Student: What surface does this minibinder cover on its target, a transcriptional regulator from Enterobacteriaceae?

The target sequence is: MQLKDYLSQQRGNAKCLAKKLGISMPYLSQMASSTSAISPERAIEIERFTDGVVNRADCLPEKWMRIWPEYTPTNVCPVEGAQKRT

The 71-residue starting binder is: SPAAAAERERELRFELSLFLDEVEDLDEESSEEDLRELIEFARYLNRKFRGDPRVLRGIRLFARKARRYAQ

Predicted structure:
């Protein structure tokens, strides 16, 4: 699931995730809207705190294969660009 | 550019909706820290989307609700 969709899916998701990450809600919203980059470390934290609903491939769709070449997304996101290998 | 304006409109709707959700969840048990974080979020929205009537309306709603629980 995309981070933006997760934050909009249920009230309290954004506040809870921001607290767990130790960041402000504005900064989290900028990450979700792609205005601010998501670091690899934050992508792992987001994956953990969302129980894999928003995985590292969702956070870094263009970079995850290079950063984690052994990682295979087990996500529930059937049509995301993770299946694309350019 | 038109593409940049469309992106800014999508950002406004998204970020304002997160703020309004938190305003809706305010109650008498909300902490001072929660209120302070919402004040900072309101300031952020007002800086980023200057004078947008939807943002101003949301901030006024927050202020009205916050006064109710600050007594």
């Amino acid at each position: 699931m995309q981070l933006k969709d997760y934050l909009s899916q249920q009230r309290g998701n954004a506040k809870c995730l921001a607290k767990k990450l130790g960041i402000s809600m504005p900064y989290l919203s900028q990450m979700a809207s792609s205005t601010s980059a998501i670091s690899p470390e934050r992508a792992i934290e987001i994956e953990r705190f969302t129980d894999g609903v928003v995985n590292r491939a969702d956070c870094l769709p263009e970079k995850w294969m290079r950063i984690w070449p052994e990682y295979t997304p087990t996500n529930v996101c059937p049509v995301e660009g993770a299946q694309k290998r350019t | 550019s038109p593409a940049a304006a469309a992106e800014r409109e999508r950002e406004l709707r998204f970020e304002l909706s997160l703020f309004l959700d938190e305003v809706e969840d305010l109650d008498e048990e909300s902490s001072e820290e929660d209120l302070r974080e919402l004040i900072e979020f309101a300031r952020y929205l007002n800086r980023k989307f200057r004078g947008d009537p939807r943002v101003l309306r949301g901030i006024r709603l927050f202020a009205r609700k916050a006064r109710r629980y600050a007594q």

Tutor: A mostly helical patch, where the target's Leu7, Met25 and Pro26 offer nonpolar surface and Arg11, Lys15 and Lys19 supply positive charge. All structures and outcomes here are computed predictions rather than measurements, and real binding may differ.

Student: In the binder's first helix, Glu15 rests against the target's Ser29. What does E15Y do?

Tutor: It is expected to hurt. Tyrosine still meets only Ser29, so the ring may add bulk without finding a new partner.

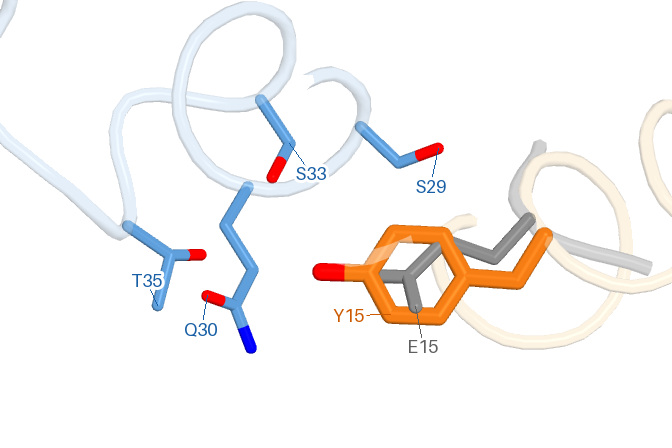
E15Y near Ser29 and Gln30, with the old side chain gray, the new one orange and target residues blue. Each close-up shows one of several predicted models, with close polar atoms joined by dashes; the discussion ignores those that don't recur across predictions.

Student: Further along, Glu22 touches the target's Lys15 and Met25. What about E22K?

Tutor: Predicted affinity decreases sharply, and the model cannot place the binder reliably. A positive charge beside Lys15 is probably repelled.

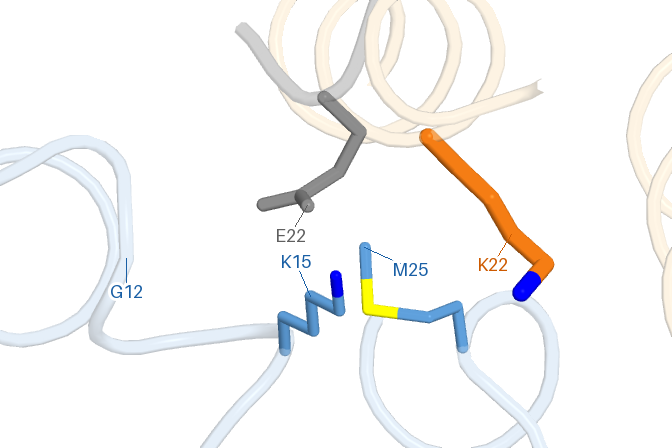
E22K with the target's Gly12, Lys15 and Met25.

Student: The binder's Asp25 forms a salt bridge with the target's Arg11. How does D25F fare?

Tutor: This design is less likely to bind, by the model. The ring lies against Arg11, which apparently does not make up for the lost charge pair.

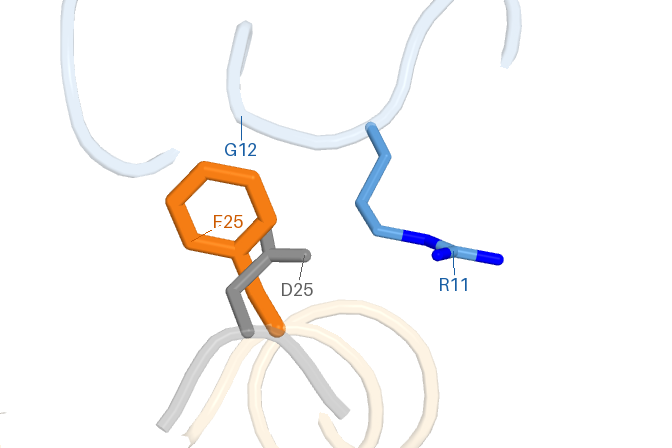
D25F with the target's Arg11 and Gly12.

Student: E22N alters that contact with Lys15 and Met25, while D34F replaces a second-helix aspartate bridging to the target's Lys15 and Lys19. What happens with both?

Tutor: Predicted affinity decreases. Asn22 keeps only Met25, and Phe34 only Lys15. Removing two acids near lysines may outweigh new salt bridges from the binder's Glu28 and Glu29, though neither edit can be blamed alone.

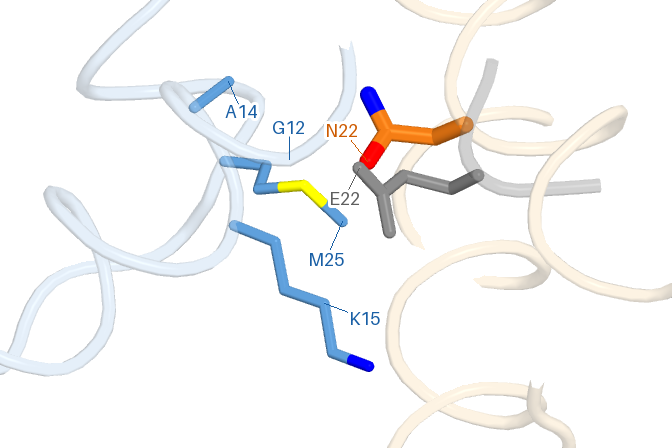
E22N with the target's Lys15 and Met25.

Student: The binder's Glu11 hydrogen-bonds to the target's Thr35, and its second-helix Phe41 covers the target's Met25 and Pro26. And E11S with F41I?

Tutor: Together they are expected to hurt. Ser11 only grazes the target's Ser33, while Ile41 keeps both partners. The cost could lie in the lost hydrogen bond, the lost ring or both.

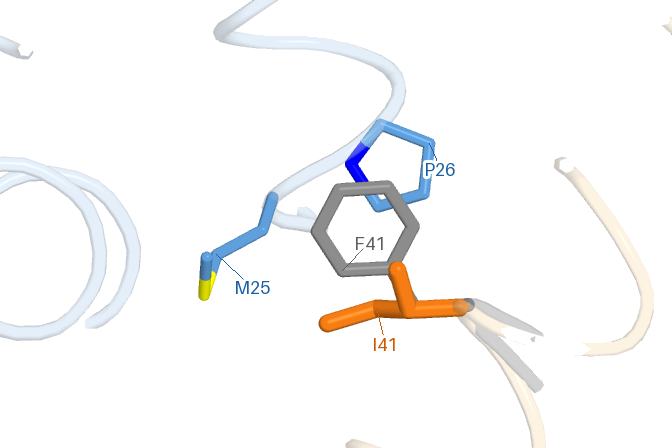
F41I with the target's Met25 and Pro26.

Student: In the first helix, Phe14 touches the target's Lys4, Leu7, Ser29 and Ala32, and Leu18 meets Leu7, Ala14 and Ser29. What of F14Q with L18Y?

Tutor: By the model, binding becomes far less likely, and no dependable arrangement emerges. Polar glutamine and bulkier tyrosine may disrupt the nonpolar fit around Leu7, but their effects cannot be separated.

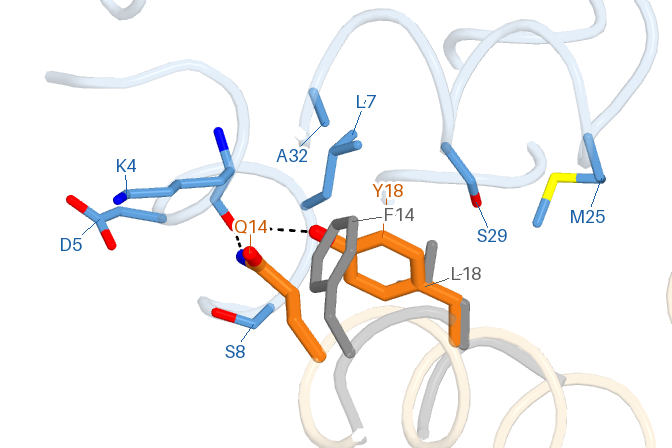
F14Q and L18Y with the target's Lys4, Leu7, Ser29 and Ala32.

Student: Glu37, in the second helix, just brushes the target's Lys19. What does E37M do?

Tutor: Predicted affinity increases, and this design replaces the start as the running best. Met37 lies against the target's Lys15, Lys19 and Met25, plausibly because a flexible nonpolar chain suits both methionine and the lysines' carbon stems. The binder's Glu22 also gains a hydrogen bond to the target's Gly12 backbone.

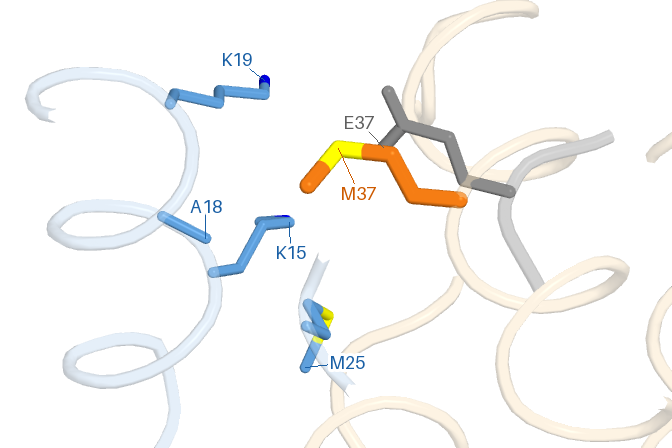
E37M with the target's Lys15, Lys19 and Met25.

Student: Leu61, in the third helix, has no lasting target contact. What if L61R is added?

Tutor: Predicted affinity is about the same, so leucine stays. Arginine finds no steady partner either. Elsewhere, the binder's Asp25 loses its salt bridge and Tyr44 its packing against the target's Gln30, at no evident cost.

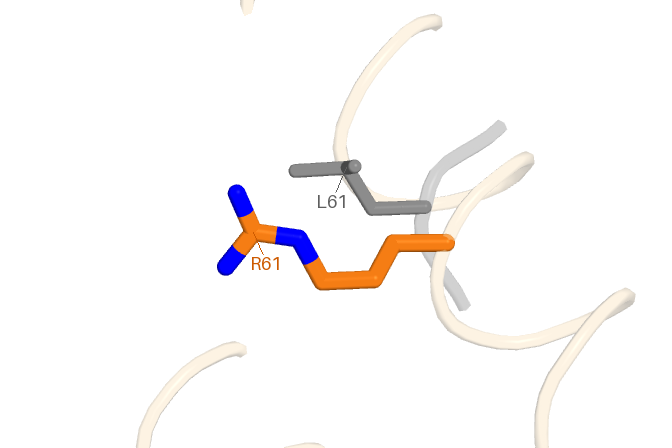
L61R, with no target residue close enough to draw.

Student: The binder's Leu18 now touches the target's Leu7 and Ser29. How about L18M?

Tutor: It is expected to make little difference and is not kept. Methionine also reaches the target's Ala14, Met25 and Leu28, but the binder's Glu22 shifts partners and Asp25 loses its salt bridge, perhaps cancelling any gain.

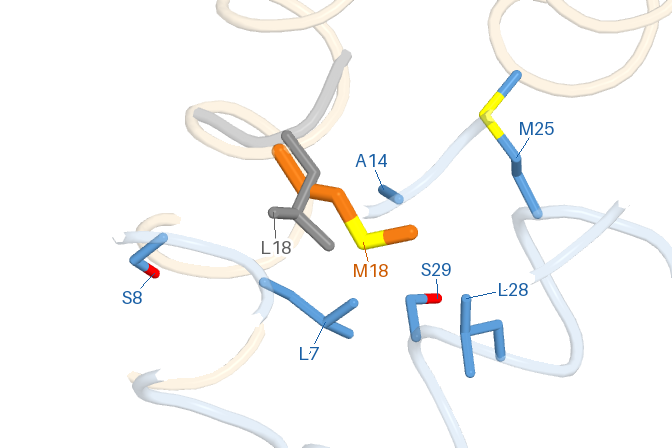
L18M with the target's Leu7, Ala14, Met25, Leu28 and Ser29.

Student: Tyr44, in the second helix, touches the target's Pro26 and Gln30, hydrogen-bonding to the latter. What does Y44F change?

Tutor: By the model, binding is about as likely, and tyrosine stays. Phenylalanine touches both partners without the hydrogen bond, suggesting the ring suffices in this design.

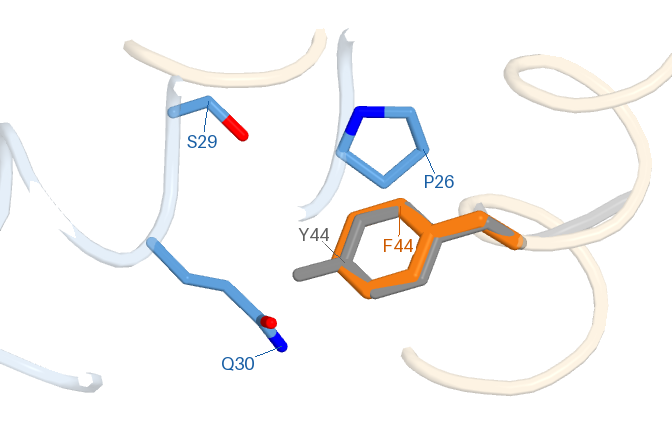
Y44F with the target's Pro26, Ser29 and Gln30.

Student: And E11N, at the binder glutamate that hydrogen-bonds to the target's Thr35?

Tutor: Predicted affinity holds roughly level, leaving the running best unchanged. Asn11 merely skims the target's Ser33 and Thr35, so that bond seems dispensable.

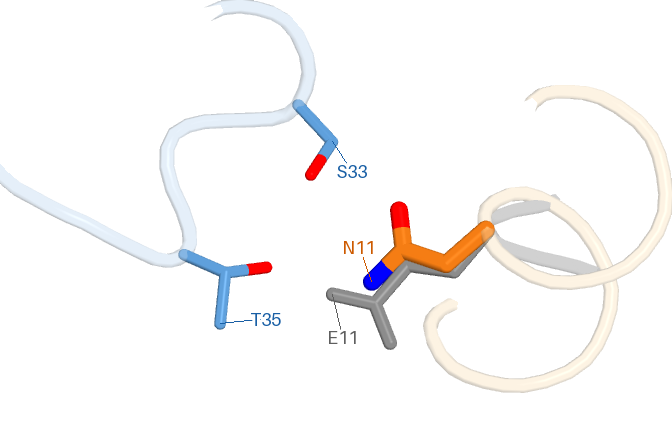
E11N with the target's Ser33 and Thr35.

Student: The binder's Glu22 contacts the target's Gly12 backbone, Lys15 and Met25, while its third-helix Leu56 has no steady target partner. What about E22D with L56E?

Tutor: The pair is expected to help, and both join E37M in the running best. Asp22 keeps only Lys15, and Glu56 makes no lasting contact. The binder's Glu15 loses a hydrogen bond to Ser29, and its Asp34 loses Lys15, so contacts do not explain the gain. Extra negative charge might suit this positive patch, but neither edit is isolated.

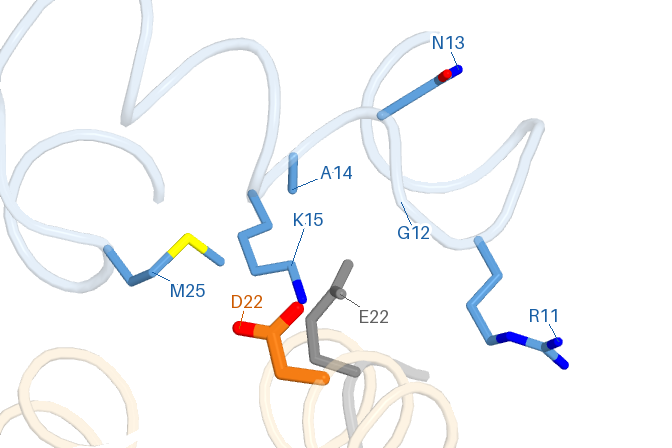
E22D with the target's Gly12, Lys15 and Met25.

Student: Here the binder's Tyr44 rests on the target's Pro26 and hydrogen-bonds to Gln30. How does Y44T fare?

Tutor: Predicted affinity decreases steeply, and the binder's placement becomes uncertain. Threonine has a hydroxyl but is probably too short to stand in for the ring.

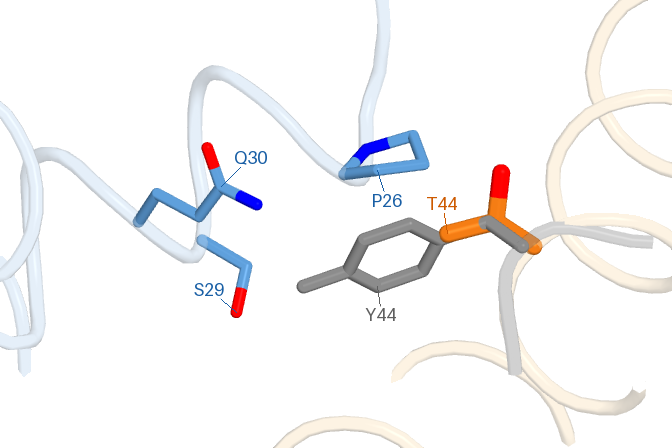
Y44T with the target's Pro26, Ser29 and Gln30.

Student: What about F41T, where the binder's ring covers the target's Met25 and Pro26?

Tutor: It is expected to hurt badly. Threonine hardly reaches either residue, and new salt bridges from the binder's Glu24 and Asp34 apparently cannot replace that nonpolar cover.

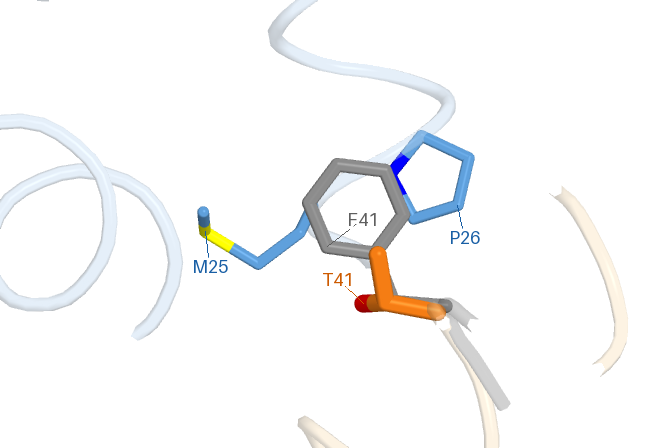
F41T with the target's Met25 and Pro26.

Student: F41V replaces that same ring, and L18Q the leucine against the target's Leu7 and Ser29. What do they do together?

Tutor: This design is much less likely to bind, by the model, which finds no convincing complex. Both nonpolar contacts probably suffer, though each edit's share is unknown.

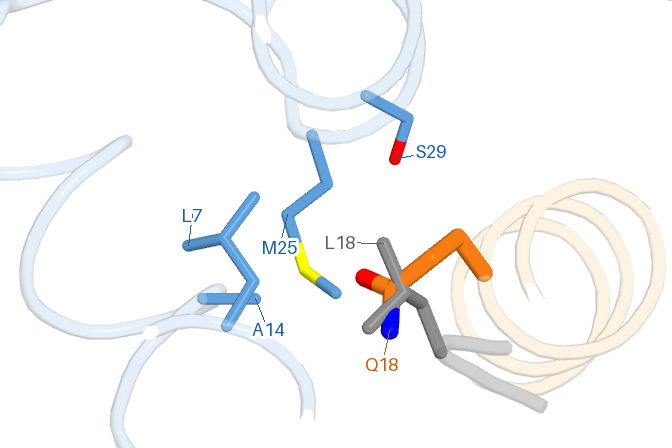
L18Q with the target's Leu7, Ala14, Met25 and Ser29.

Student: Lys48, in the second helix, makes no consistent target contact. And K48V?

Tutor: There is a large decrease in predicted affinity. Valine has no steady contact either; the binder's Phe14 loses the target's Leu7, while Asp34 regains Lys15. These shifts explain little, although valine's poor fit to helices might unsettle the binder.

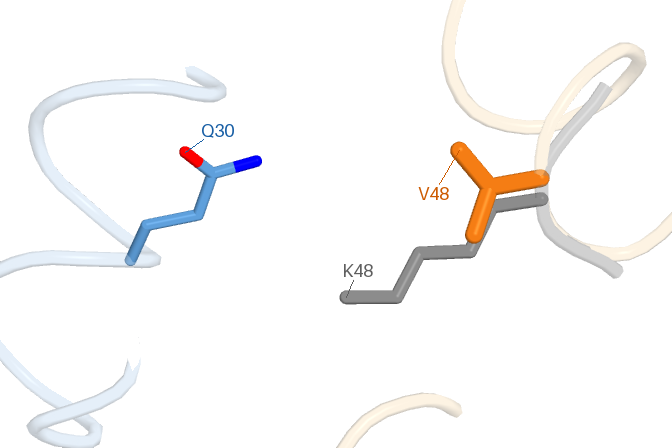
K48V with the target's Gln30.

Student: What does Y44F do in the current running best, where tyrosine touches the target's Pro26 and hydrogen-bonds to Gln30?

Tutor: This time it is expected to hurt. Phenylalanine keeps Pro26 but has no contact with Gln30, unlike before, so the hydroxyl may matter when it is the only link there. A salt bridge gained between the binder's Glu24 and the target's Arg11 seems not to compensate.

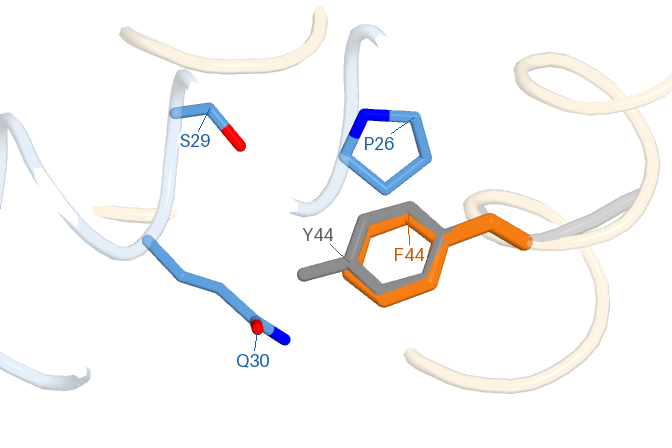
Y44F with the target's Pro26, Ser29 and Gln30.

Student: Which design comes out best overall?

Tutor: The one carrying E22D, E37M and L56E, which the model finds far more likely to bind than the start, with a confidently predicted interface.

Its sequence is: SPAAAAERERELRFELSLFLDDVEDLDEESSEEDLRMLIEFARYLNRKFRGDPRVERGIRLFARKARRYAQ

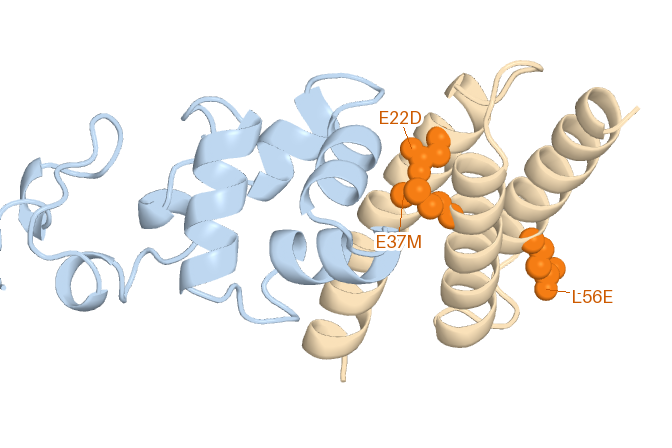
The final complex, with the target pale blue, the binder pale orange and side chains that differ from the start as orange spheres.

Student: So what does this target want from a binder?

Tutor: The predictions favor a nonpolar core. The binder's Phe14 and Leu18 cover the target's Leu7 and Ser29, with methionine tolerated at 18. Its Phe41 covers Met25 and Pro26, and position 44 needs an aromatic ring, preferably tyrosine to reach the target's Gln30. Methionine is favored over glutamate at binder position 37, beside the target's Lys19.

Around that core, they favor acids at binder positions 22, 25 and 34, facing the target's Lys15, Arg11 and Lys19 respectively. They disfavor lysine at 22, bulky rings at 15 or 25, small polar replacements for the rings at 41 and 44, and valine at 48, even though that position has no steady contact with the target.